Designing a nanobody against a HypC/HybG/HupF family hydrogenase formation chaperone

The surface this nanobody covers is a patch of beta strands and neighbouring loops, largely hydrophobic and aromatic with some polar groups among them. It belongs to a HypC/HybG/HupF family hydrogenase formation chaperone from Pseudomonadota. All structures and outcomes here are computed, and none has been tested in the laboratory.

Target sequence: MCLAVPAQIISLDGTLAVAEMSGVKKQIDVTLTPEVVPGDWVVVHVGYALQRIDPLKAQETLAAMRTAGNLGSDAMAAS

Starting nanobody: QVQLVESGGGVVQPGRSLRLSCAASGSLSGVHFIGWYRQAPGKQRELVASILTYNGDTNYADSVKGRFTISRDNSKNTMYLQMNSLKPEDTAVYYCYALKVYTSGGYPDAVYIYWGQGTQVTVSS

In silico complex, binder last:
């Protein structure tokens, strides 16, 4: 199971944001990443955006998650 | 690099308490979350409790709310999980974790998750 999941910021309202994670919109807290804007990609842990990430890296991570076994789901996480 | 060492696991009867400890060492700057996950046989590892280091906010799995309390000492190098009113379904290996975010330049893509070796908690009726 991944601890930090890529999400795309859809909208912002103060310290709260709506982000899309694997096709589902969820509210997250962006207090730790005040610089983010709609369209940015972040990694999310326990409802908090941790940092912006490269859109290409986010897509690579999401593609790996869809393949399931490649996440090594992760005993590690990286597994 | 972060090293984590858990202690305090054991075998207890339902309704009893245990206190787990996690000692942290190494490069702790950039650690945003500390806490506990657990993994029961045949199940995925799941969050138990976490502390956001920025402000001390805590988060708990619904299954442990009101029974478990996460805390840390003044030095911030040791954290604890007080587990009260233990149930057989709390039986699992408990892992301390630290989530570190490395930021340098543009788009940092370095979220690192460090795990302890785990400590077994068994609640047997």
């Amino acid at each position: 199971m991944c601890l930090a999941v890529p999400a795309q910021i859809i909208s912002l309202d103060g310290t709260l944001a709506v982000a899309e994670m694997s096709g589902v919109k969820k509210q997250i807290d962006v207090t730790l990443t005040p610089e983010v804007v709609p369209g940015d990609w972040v990694v999310v842990h326990v409802g908090y955006a941790l940092q912006r990430i490269d859109p290409l890296k986010a897509q690579e991570t999401l593609a790996a998650m869809r393949t399931a076994g490649n996440l090594g789901s992760d005993a590690m996480a990286a597994s | 690099q972060v090293q984590l060492v858990e202690s305090g696991g054991g075998v207890v009867q339902p309704g009893r308490s245990l206190r787990l400890s996690c000692a942290a060492s190494g490069s702790l700057s950039g650690v945003h979350f500390i806490g506990w996950y657990r993994q029961a046989p045949g199940k995925q590892r799941e969050l138990v409790a976490s502390i956001l280091t920025y402000n001390g906010d805590t988060n708990y799995a619904d299954s442990v709310k009101g029974r478990f309390t996460i805390s840390r000492d003044n030095s911030k190098n040791t954290m604890y999980l007080q587990m009260n009113s233990l149930k057989p379904e709390d039986t699992a290996v408990y892992y301390c974790y630290a989530l570190k975010v490395y930021t340098s330049g543009g788009y940092p893509d370095a979220v690192y998750i460090y795990w302890g070796q785990g400590t077994q908690v068994t609640v047997s009726s």

Residues are numbered sequentially along each chain, without an antibody numbering scheme. At the start, the binder's CDR1 places Phe33 against the target's His45, Val46, Tyr48 and Leu50. CDR2 meets target Thr31, Leu32 and Tyr48, while CDR3 runs over Leu3, His45, Leu50 and Gln51. Each variant carries mutations in the binder and is compared with the baseline, the best design so far.

1. What happens when CDR2 takes Leu52Asp and Asp57Glu? Predicted binding is reduced, and the starting design remains the baseline. Leu52 rests against target Leu32 and Tyr48, and Asp57 hydrogen-bonds to Tyr48, but the variant cannot be placed reliably. A charge beside those nonpolar surfaces is probably costly, and the longer glutamate may also misalign the hydrogen bond.

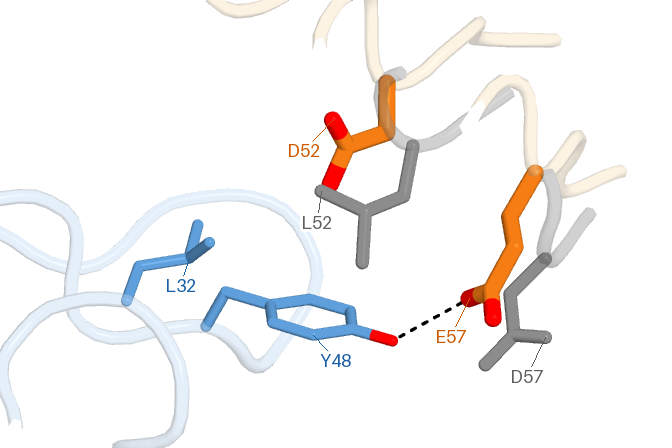
Leu52Asp and Asp57Glu near target Leu32 and Tyr48, with old side chains in gray, new ones in orange and target residues in blue. Each close-up shows one of several predicted models, with close polar atoms joined by dashes; a bond that most other predictions lack is treated as absent in the text.

2. How does Val111Ile in CDR3 fare? Predicted binding is essentially unchanged, so the baseline stays. Valine only grazes target Ala4, Val43, Leu50 and Gln51, whereas the larger isoleucine settles against Val43, Leu50 and Gln51. Binder Val101 meanwhile loses contact with Gln51, which may offset the added packing.

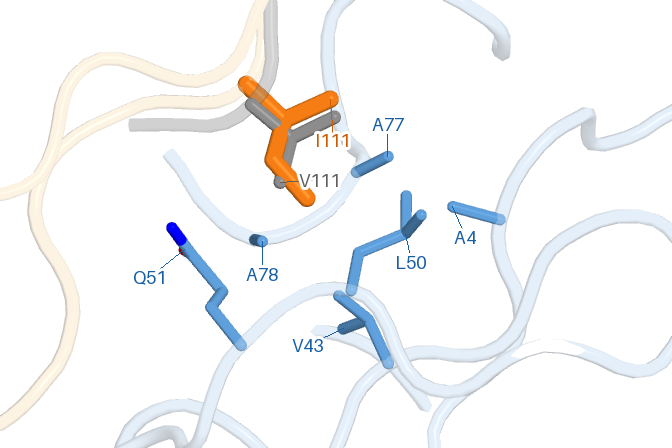
Val111Ile with target Ala4, Val43, Leu50 and Gln51.

3. What do Val101Ile and Pro108Val do together in CDR3? They bring a large predicted gain, and both enter the baseline. Position 101 keeps target Leu50 but lets go of Gln51. Where Pro108 only brushes Gln51 and Arg52, Val108 nestles against Val43, Gln51 and Ile53, and its backbone hydrogen-bonds to Lys57 and to the backbone of Arg52. Elsewhere, binder Tyr37 reaches target Met1, Thr103 meets Gln51, and the Asp109 backbone bonds to Lys57. Replacing proline frees a backbone NH and plausibly lets the loop pair with the target, although neither mutation is tested alone.

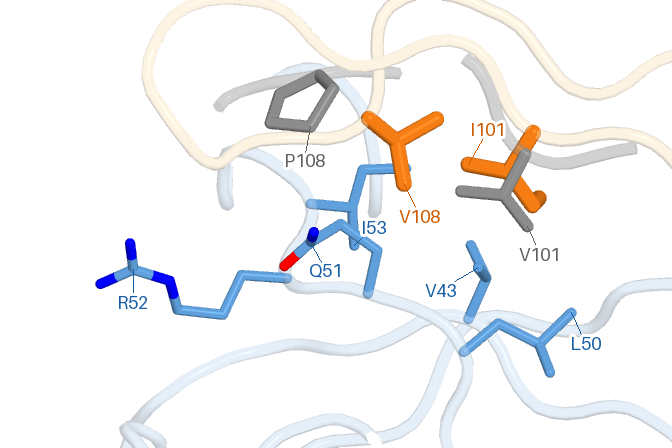
Pro108Val and Val101Ile with target Val43, Leu50, Gln51, Arg52 and Ile53.

4. What follows from Leu52Ala in CDR2 with Tyr107Trp in CDR3? The pair is expected to hurt badly and is dropped. In the baseline, Leu52 touches target Tyr48, and Tyr107 lies along Arg52, Ile53 and Asp54. The variant has no dependable binding pose. Alanine may leave a gap, or tryptophan may be too bulky for the tyrosine's place.

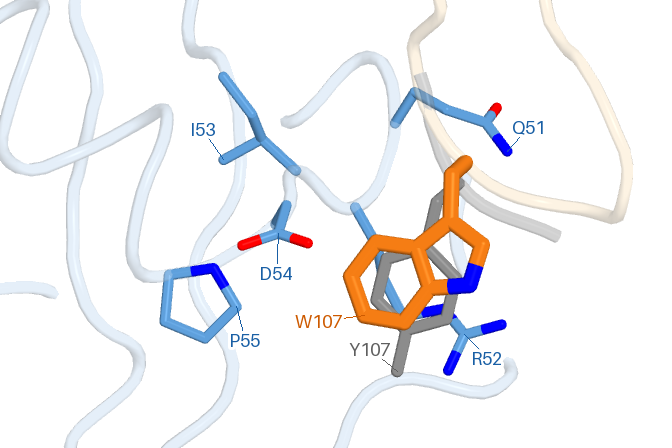
Tyr107Trp with target Gln51, Arg52, Ile53, Asp54 and Pro55.

5. How does the design respond to Phe33Val in CDR1 and Leu52Ile in CDR2? It performs about the same in silico, and neither mutation is kept. Val33 retains target His45 and Leu50 but gives up the ring's contacts with Val46 and Tyr48. Ile52 keeps Tyr48 and adds Leu32. Binder Ile101 also gains Gln51, while Val108 loses its bond to Lys57. These changes may roughly cancel, with both mutated positions still hydrophobic.

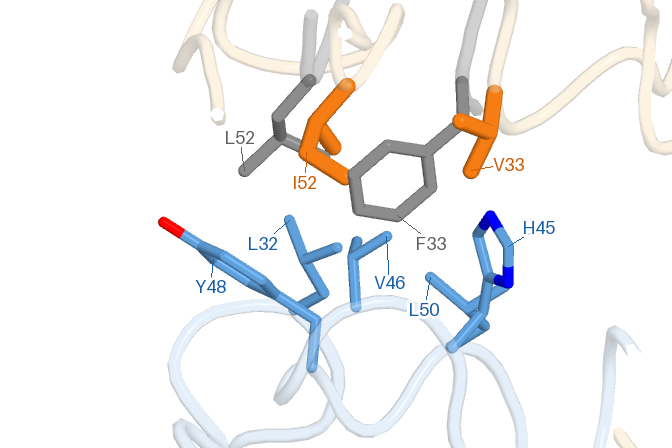
Phe33Val and Leu52Ile with target Leu32, His45, Val46, Tyr48 and Leu50.

6. What does Val111Ile do on the current baseline? Predicted binding holds level, and valine stays. Isoleucine turns a faint touch on target Ala4 into packing against Ala4 and Val43. However, binder Asn59 leaves Val46, and the backbones of Val108 and Asp109 lose their bonds to Lys57, so local improvement again seems to be balanced elsewhere.

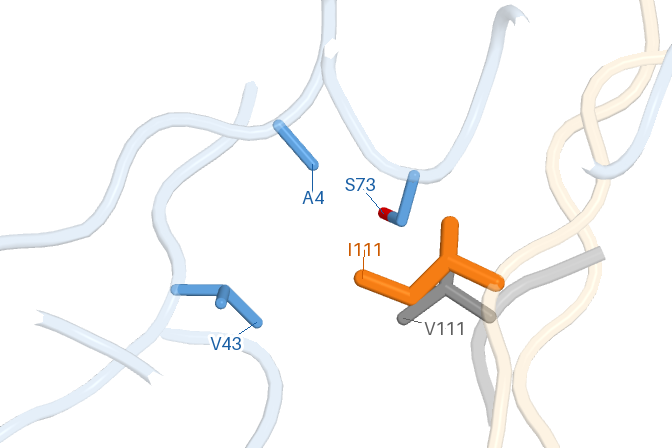
Val111Ile with target Ala4, Val43 and Ser73.

7. What comes of Leu99Gly and Asp109Glu in CDR3? Predicted binding is much weaker, and the baseline stands. Leu99 sits against target His45 and Leu50, whereas glycine makes no lasting contact. The binder shifts, pulling its Phe33 off Val46 and Tyr48 and its Arg45 off Met1. Since Glu109 preserves the backbone bond to Lys57, the missing leucine is the likelier cause.

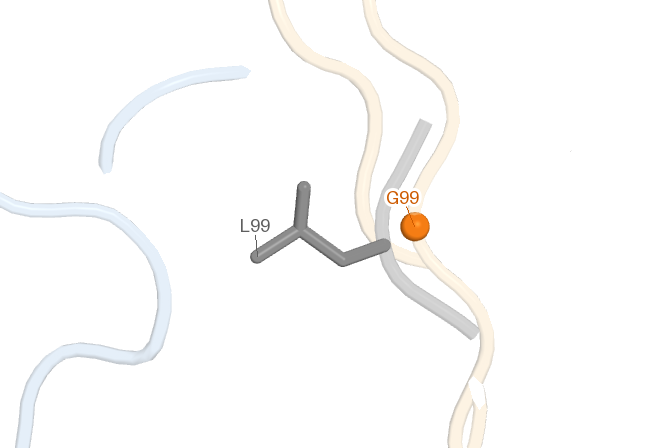
Leu99Gly, with the baseline binder overlaid on the variant's pose and no target residue near enough to be drawn.

8. What is the effect of Gly106Pro and Asp109Gly in CDR3? The result is a large predicted loss, and both are discarded. The original residues hydrogen-bond through their backbones, Gly106 to target Arg52 and Asp109 to Lys57, while the variant's placement is uncertain. Proline restricts a backbone and glycine loosens it, so either could disturb the loop shape behind those bonds.

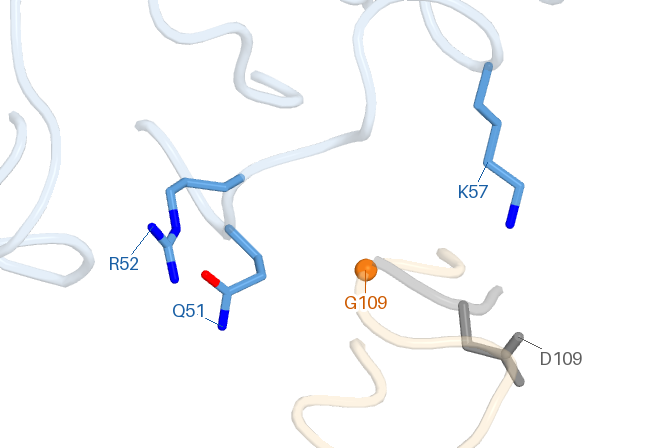
Asp109Gly with target Gln51, Arg52 and Lys57, the variant overlaid on the baseline's pose.

9. Where do Tyr102Asp and Asp109Pro, also in CDR3, lead? This variant underperforms by a wide margin in silico and is set aside, with no trustworthy pose. Tyr102 has no persistent target contact to lose, though it may support the loop. Proline at 109 could distort the stretch of backbone that bonds to target Lys57. The two effects cannot be separated.

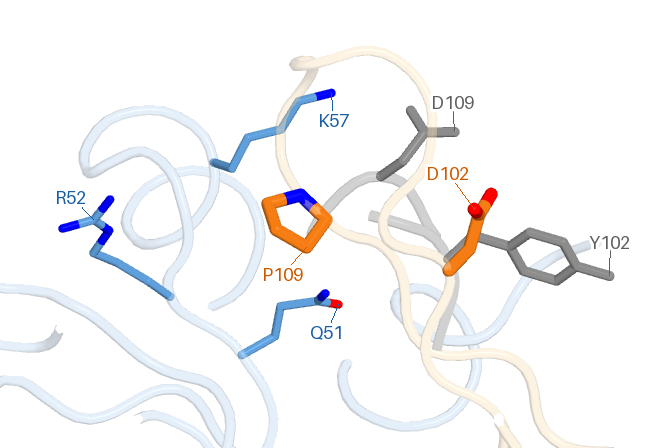
Asp109Pro and Tyr102Asp with target Gln51, Arg52 and Lys57.

10. What if two CDR3 side chains shrink, through Leu99Val and Val108Ala? Predicted binding is sharply reduced, so the baseline is retained. Val99 still touches target His45 but no longer Leu50. Ala108 keeps Gln51 and the backbone pairing with Arg52, yet loses Val43, Ile53 and the Lys57 bond. Binder Arg45 also leaves Met1. New contacts from Ile101 to Gln51 and Val111 to Val43 do not compensate, suggesting that the pairing needs hydrophobic bulk around it.

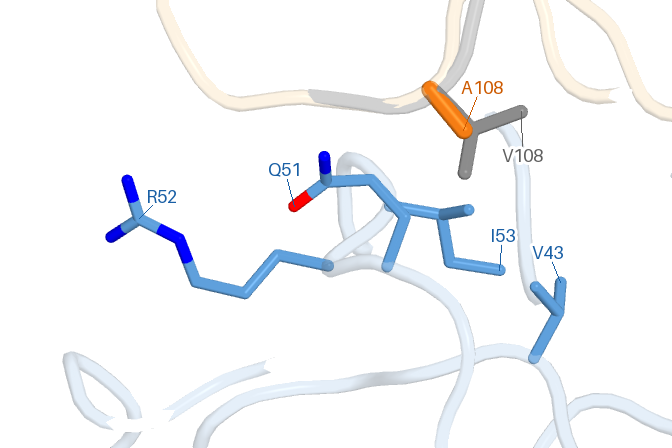
Val108Ala with target Val43, Gln51, Arg52 and Ile53.

11. Does Asn59Ser in CDR2 make a difference? Predicted binding is about the same, and asparagine remains. It leans on target Val46, which the shorter serine scarcely reaches. As this mutation stands alone, that contact appears to contribute little.

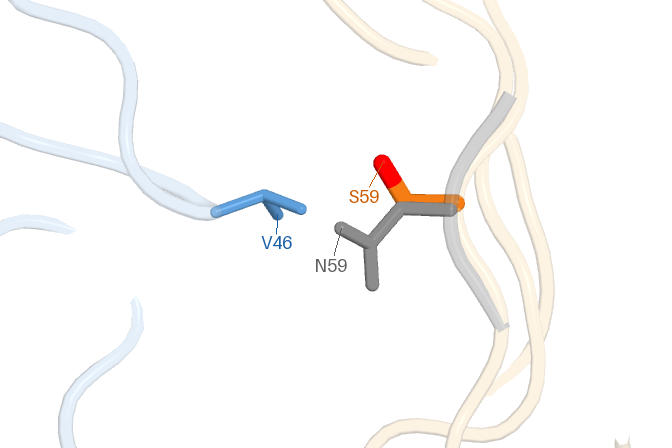
Asn59Ser with target Val46.

12. How do Thr103Gly and Val108Pro play out in CDR3? A steep predicted loss leaves the baseline in place. Thr103 touches target Gln51, and Val108 combines packing on Val43, Gln51 and Ile53 with backbone bonds to Arg52 and Lys57. No reliable pose emerges for the variant. Restoring proline probably undoes the backbone pairing, but the starting design engages the target with proline here, so Gly103 may share the blame.

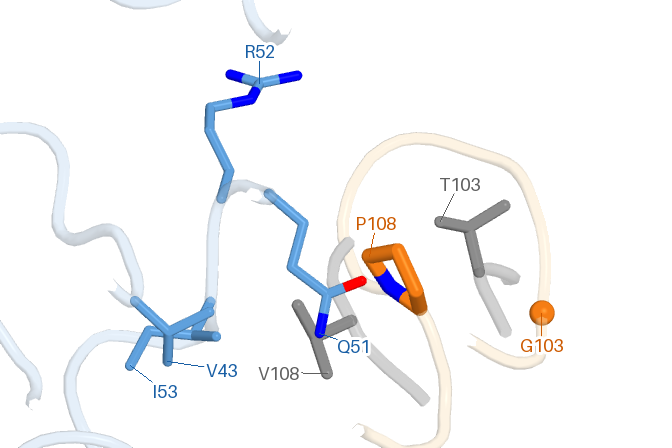
Val108Pro and Thr103Gly with target Val43, Gln51, Arg52 and Ile53.

13. What does His32Lys in CDR1 change? Predicted binding is stronger, and Lys32 joins the baseline. Histidine only skims target Leu32 and Leu50, while lysine packs against Leu50, presumably using the hydrocarbon part of its long side chain. In CDR3, Ile101 regains target Gln51, and the Gly106 backbone forms a hydrogen bond to it. The gain belongs to this single mutation, though some may arise indirectly.

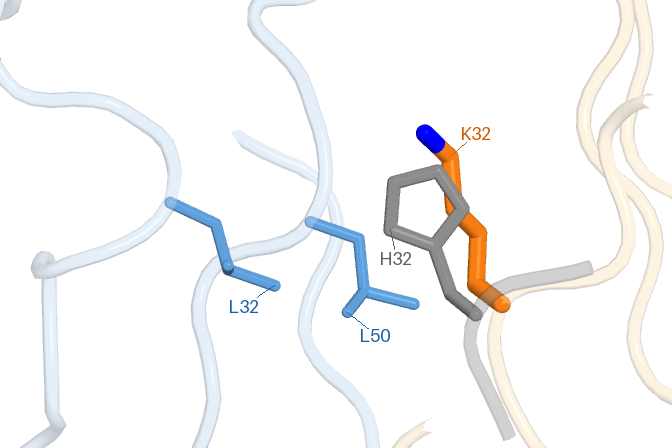
His32Lys with target Leu32 and Leu50.

14. What about Ser50Arg in CDR2 with Tyr97Phe in CDR3? Predicted binding is far weaker, and neither is carried forward. Ser50 lies at the fringe of target Val46, while Tyr97 contacts Leu3 and His45 and hydrogen-bonds to His45. The variant cannot be positioned with confidence. Phenylalanine lacks the hydroxyl that probably makes that bond, and arginine may crowd a space suited to serine.

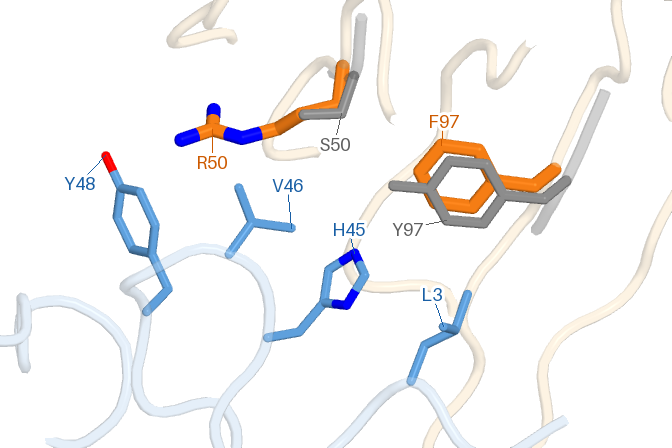
Tyr97Phe and Ser50Arg with target Leu3, His45, Val46 and Tyr48.

15. How does Val108Leu in CDR3 compare? It roughly matches the baseline in silico, so valine is kept. Leucine preserves the contacts with target Val43, Gln51 and Ile53 and the backbone pairing with Arg52. Binder Tyr54 gains Thr31, while Lys32 leaves Leu50 and both Ile101 and Gly106 lose their contacts with Gln51. The site seems to accept a somewhat larger hydrophobic side chain without rewarding it.

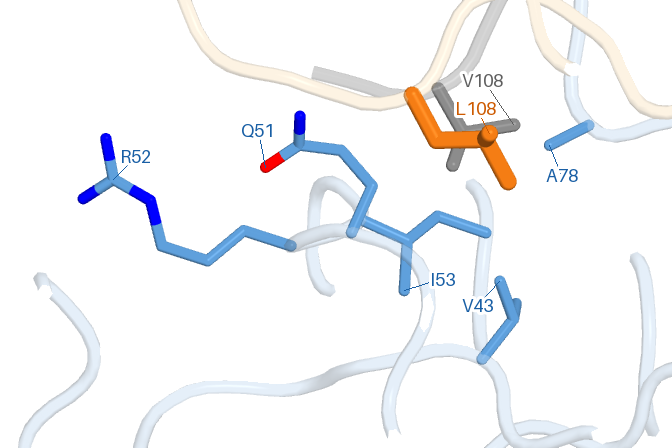
Val108Leu with target Val43, Gln51, Arg52 and Ile53.

16. What results from Tyr54Ile in CDR2 and Val108Glu in CDR3? They are expected to hurt severely, and the baseline holds. Ile54 hardly reaches target Leu32, on which tyrosine rests. Glu108 loses valine's packing and the Arg52 pairing, and only grazes Lys57. The binder moves, breaking its Lys32 contact with Leu50 and its Tyr107 hydrogen bond to Arg52. A carboxylate probably fits poorly beside Val43 and Ile53, although Ile54 may contribute too.

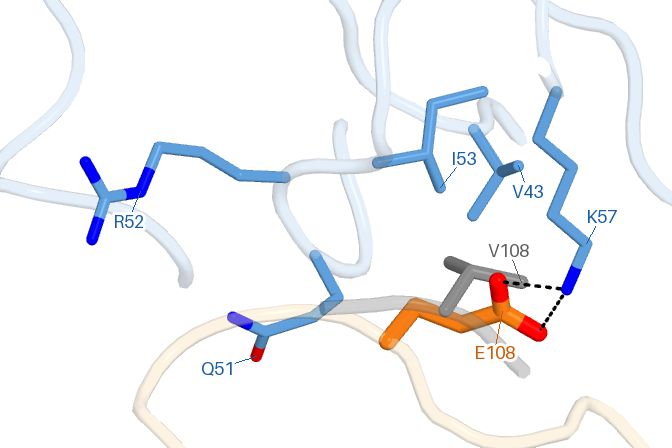
Val108Glu with target Val43, Gln51, Arg52, Ile53 and Lys57.

17. What happens with Tyr54Pro in CDR2 and Val111Ile in CDR3? Predicted binding is improved, and both mutations enter the baseline. Proline keeps tyrosine's contact with target Leu32, and Ile111 packs against Ala4 and Val43 where valine only brushes Ala4. Val111Ile alone is neutral on earlier baselines, which hints that proline matters, perhaps by stiffening CDR2. The contacts do not settle how the credit divides.

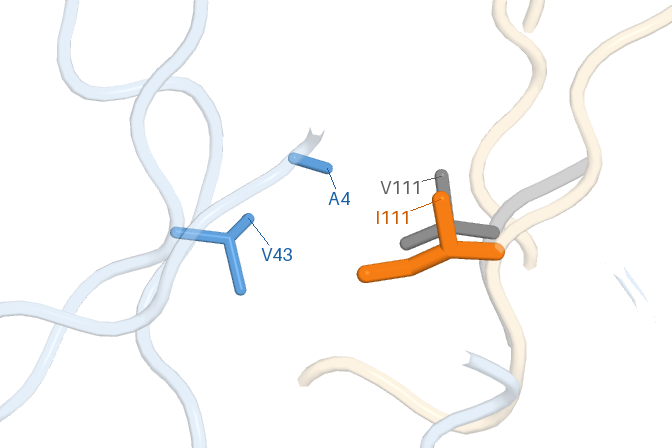
Val111Ile with target Ala4 and Val43.

The best design is variant 17, which carries His32Lys, Tyr54Pro, Val101Ile, Pro108Val and Val111Ile. It far outperforms the starting nanobody in silico, and its interface is modelled with confidence.

Final nanobody: QVQLVESGGGVVQPGRSLRLSCAASGSLSGVKFIGWYRQAPGKQRELVASILTPNGDTNYADSVKGRFTISRDNSKNTMYLQMNSLKPEDTAVYYCYALKIYTSGGYVDAIYIYWGQGTQVTVSS

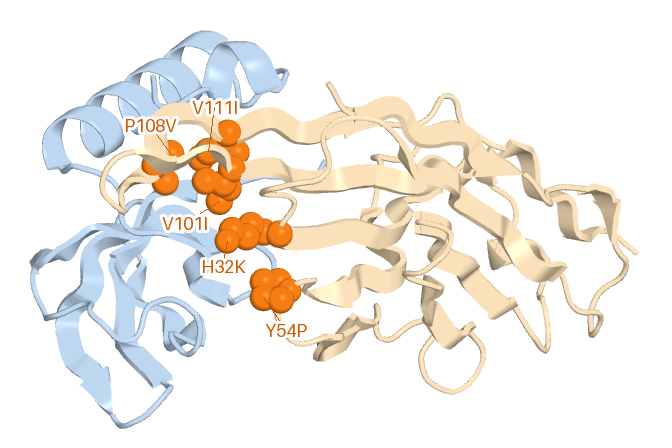
The final complex, with the target in pale blue, the binder in pale orange and the side chains that differ from the start as orange spheres.

The predictions favor a binder that combines hydrophobic packing with backbone pairing along this target. Binder position 108 appears central, and does best with valine or leucine against target Val43, Gln51 and Ile53, its backbone bonded to Arg52. Beside it, Tyr107 covers Arg52 to Asp54, and Ile111 reaches Ala4 and Val43. Around target His45 and Leu50, the favored design keeps a hydrogen-bonding tyrosine at 97, leucine at 99, isoleucine at 101, a hydrophobic residue at 33 and lysine at 32. Facing target Leu32 and Tyr48, it has leucine at 52 (isoleucine is tolerated alongside Val33), proline at 54 and a hydrogen-bonding aspartate at 57. Position 59 seems less demanding.

The predictions disfavor shrinking the side chains at 52, 99 or 108, placing acidic residues at 52 or 108, and introducing proline or glycine into the CDR3 stretch from 103 to 109. These warnings come from paired mutations, so they are less certain for any single position.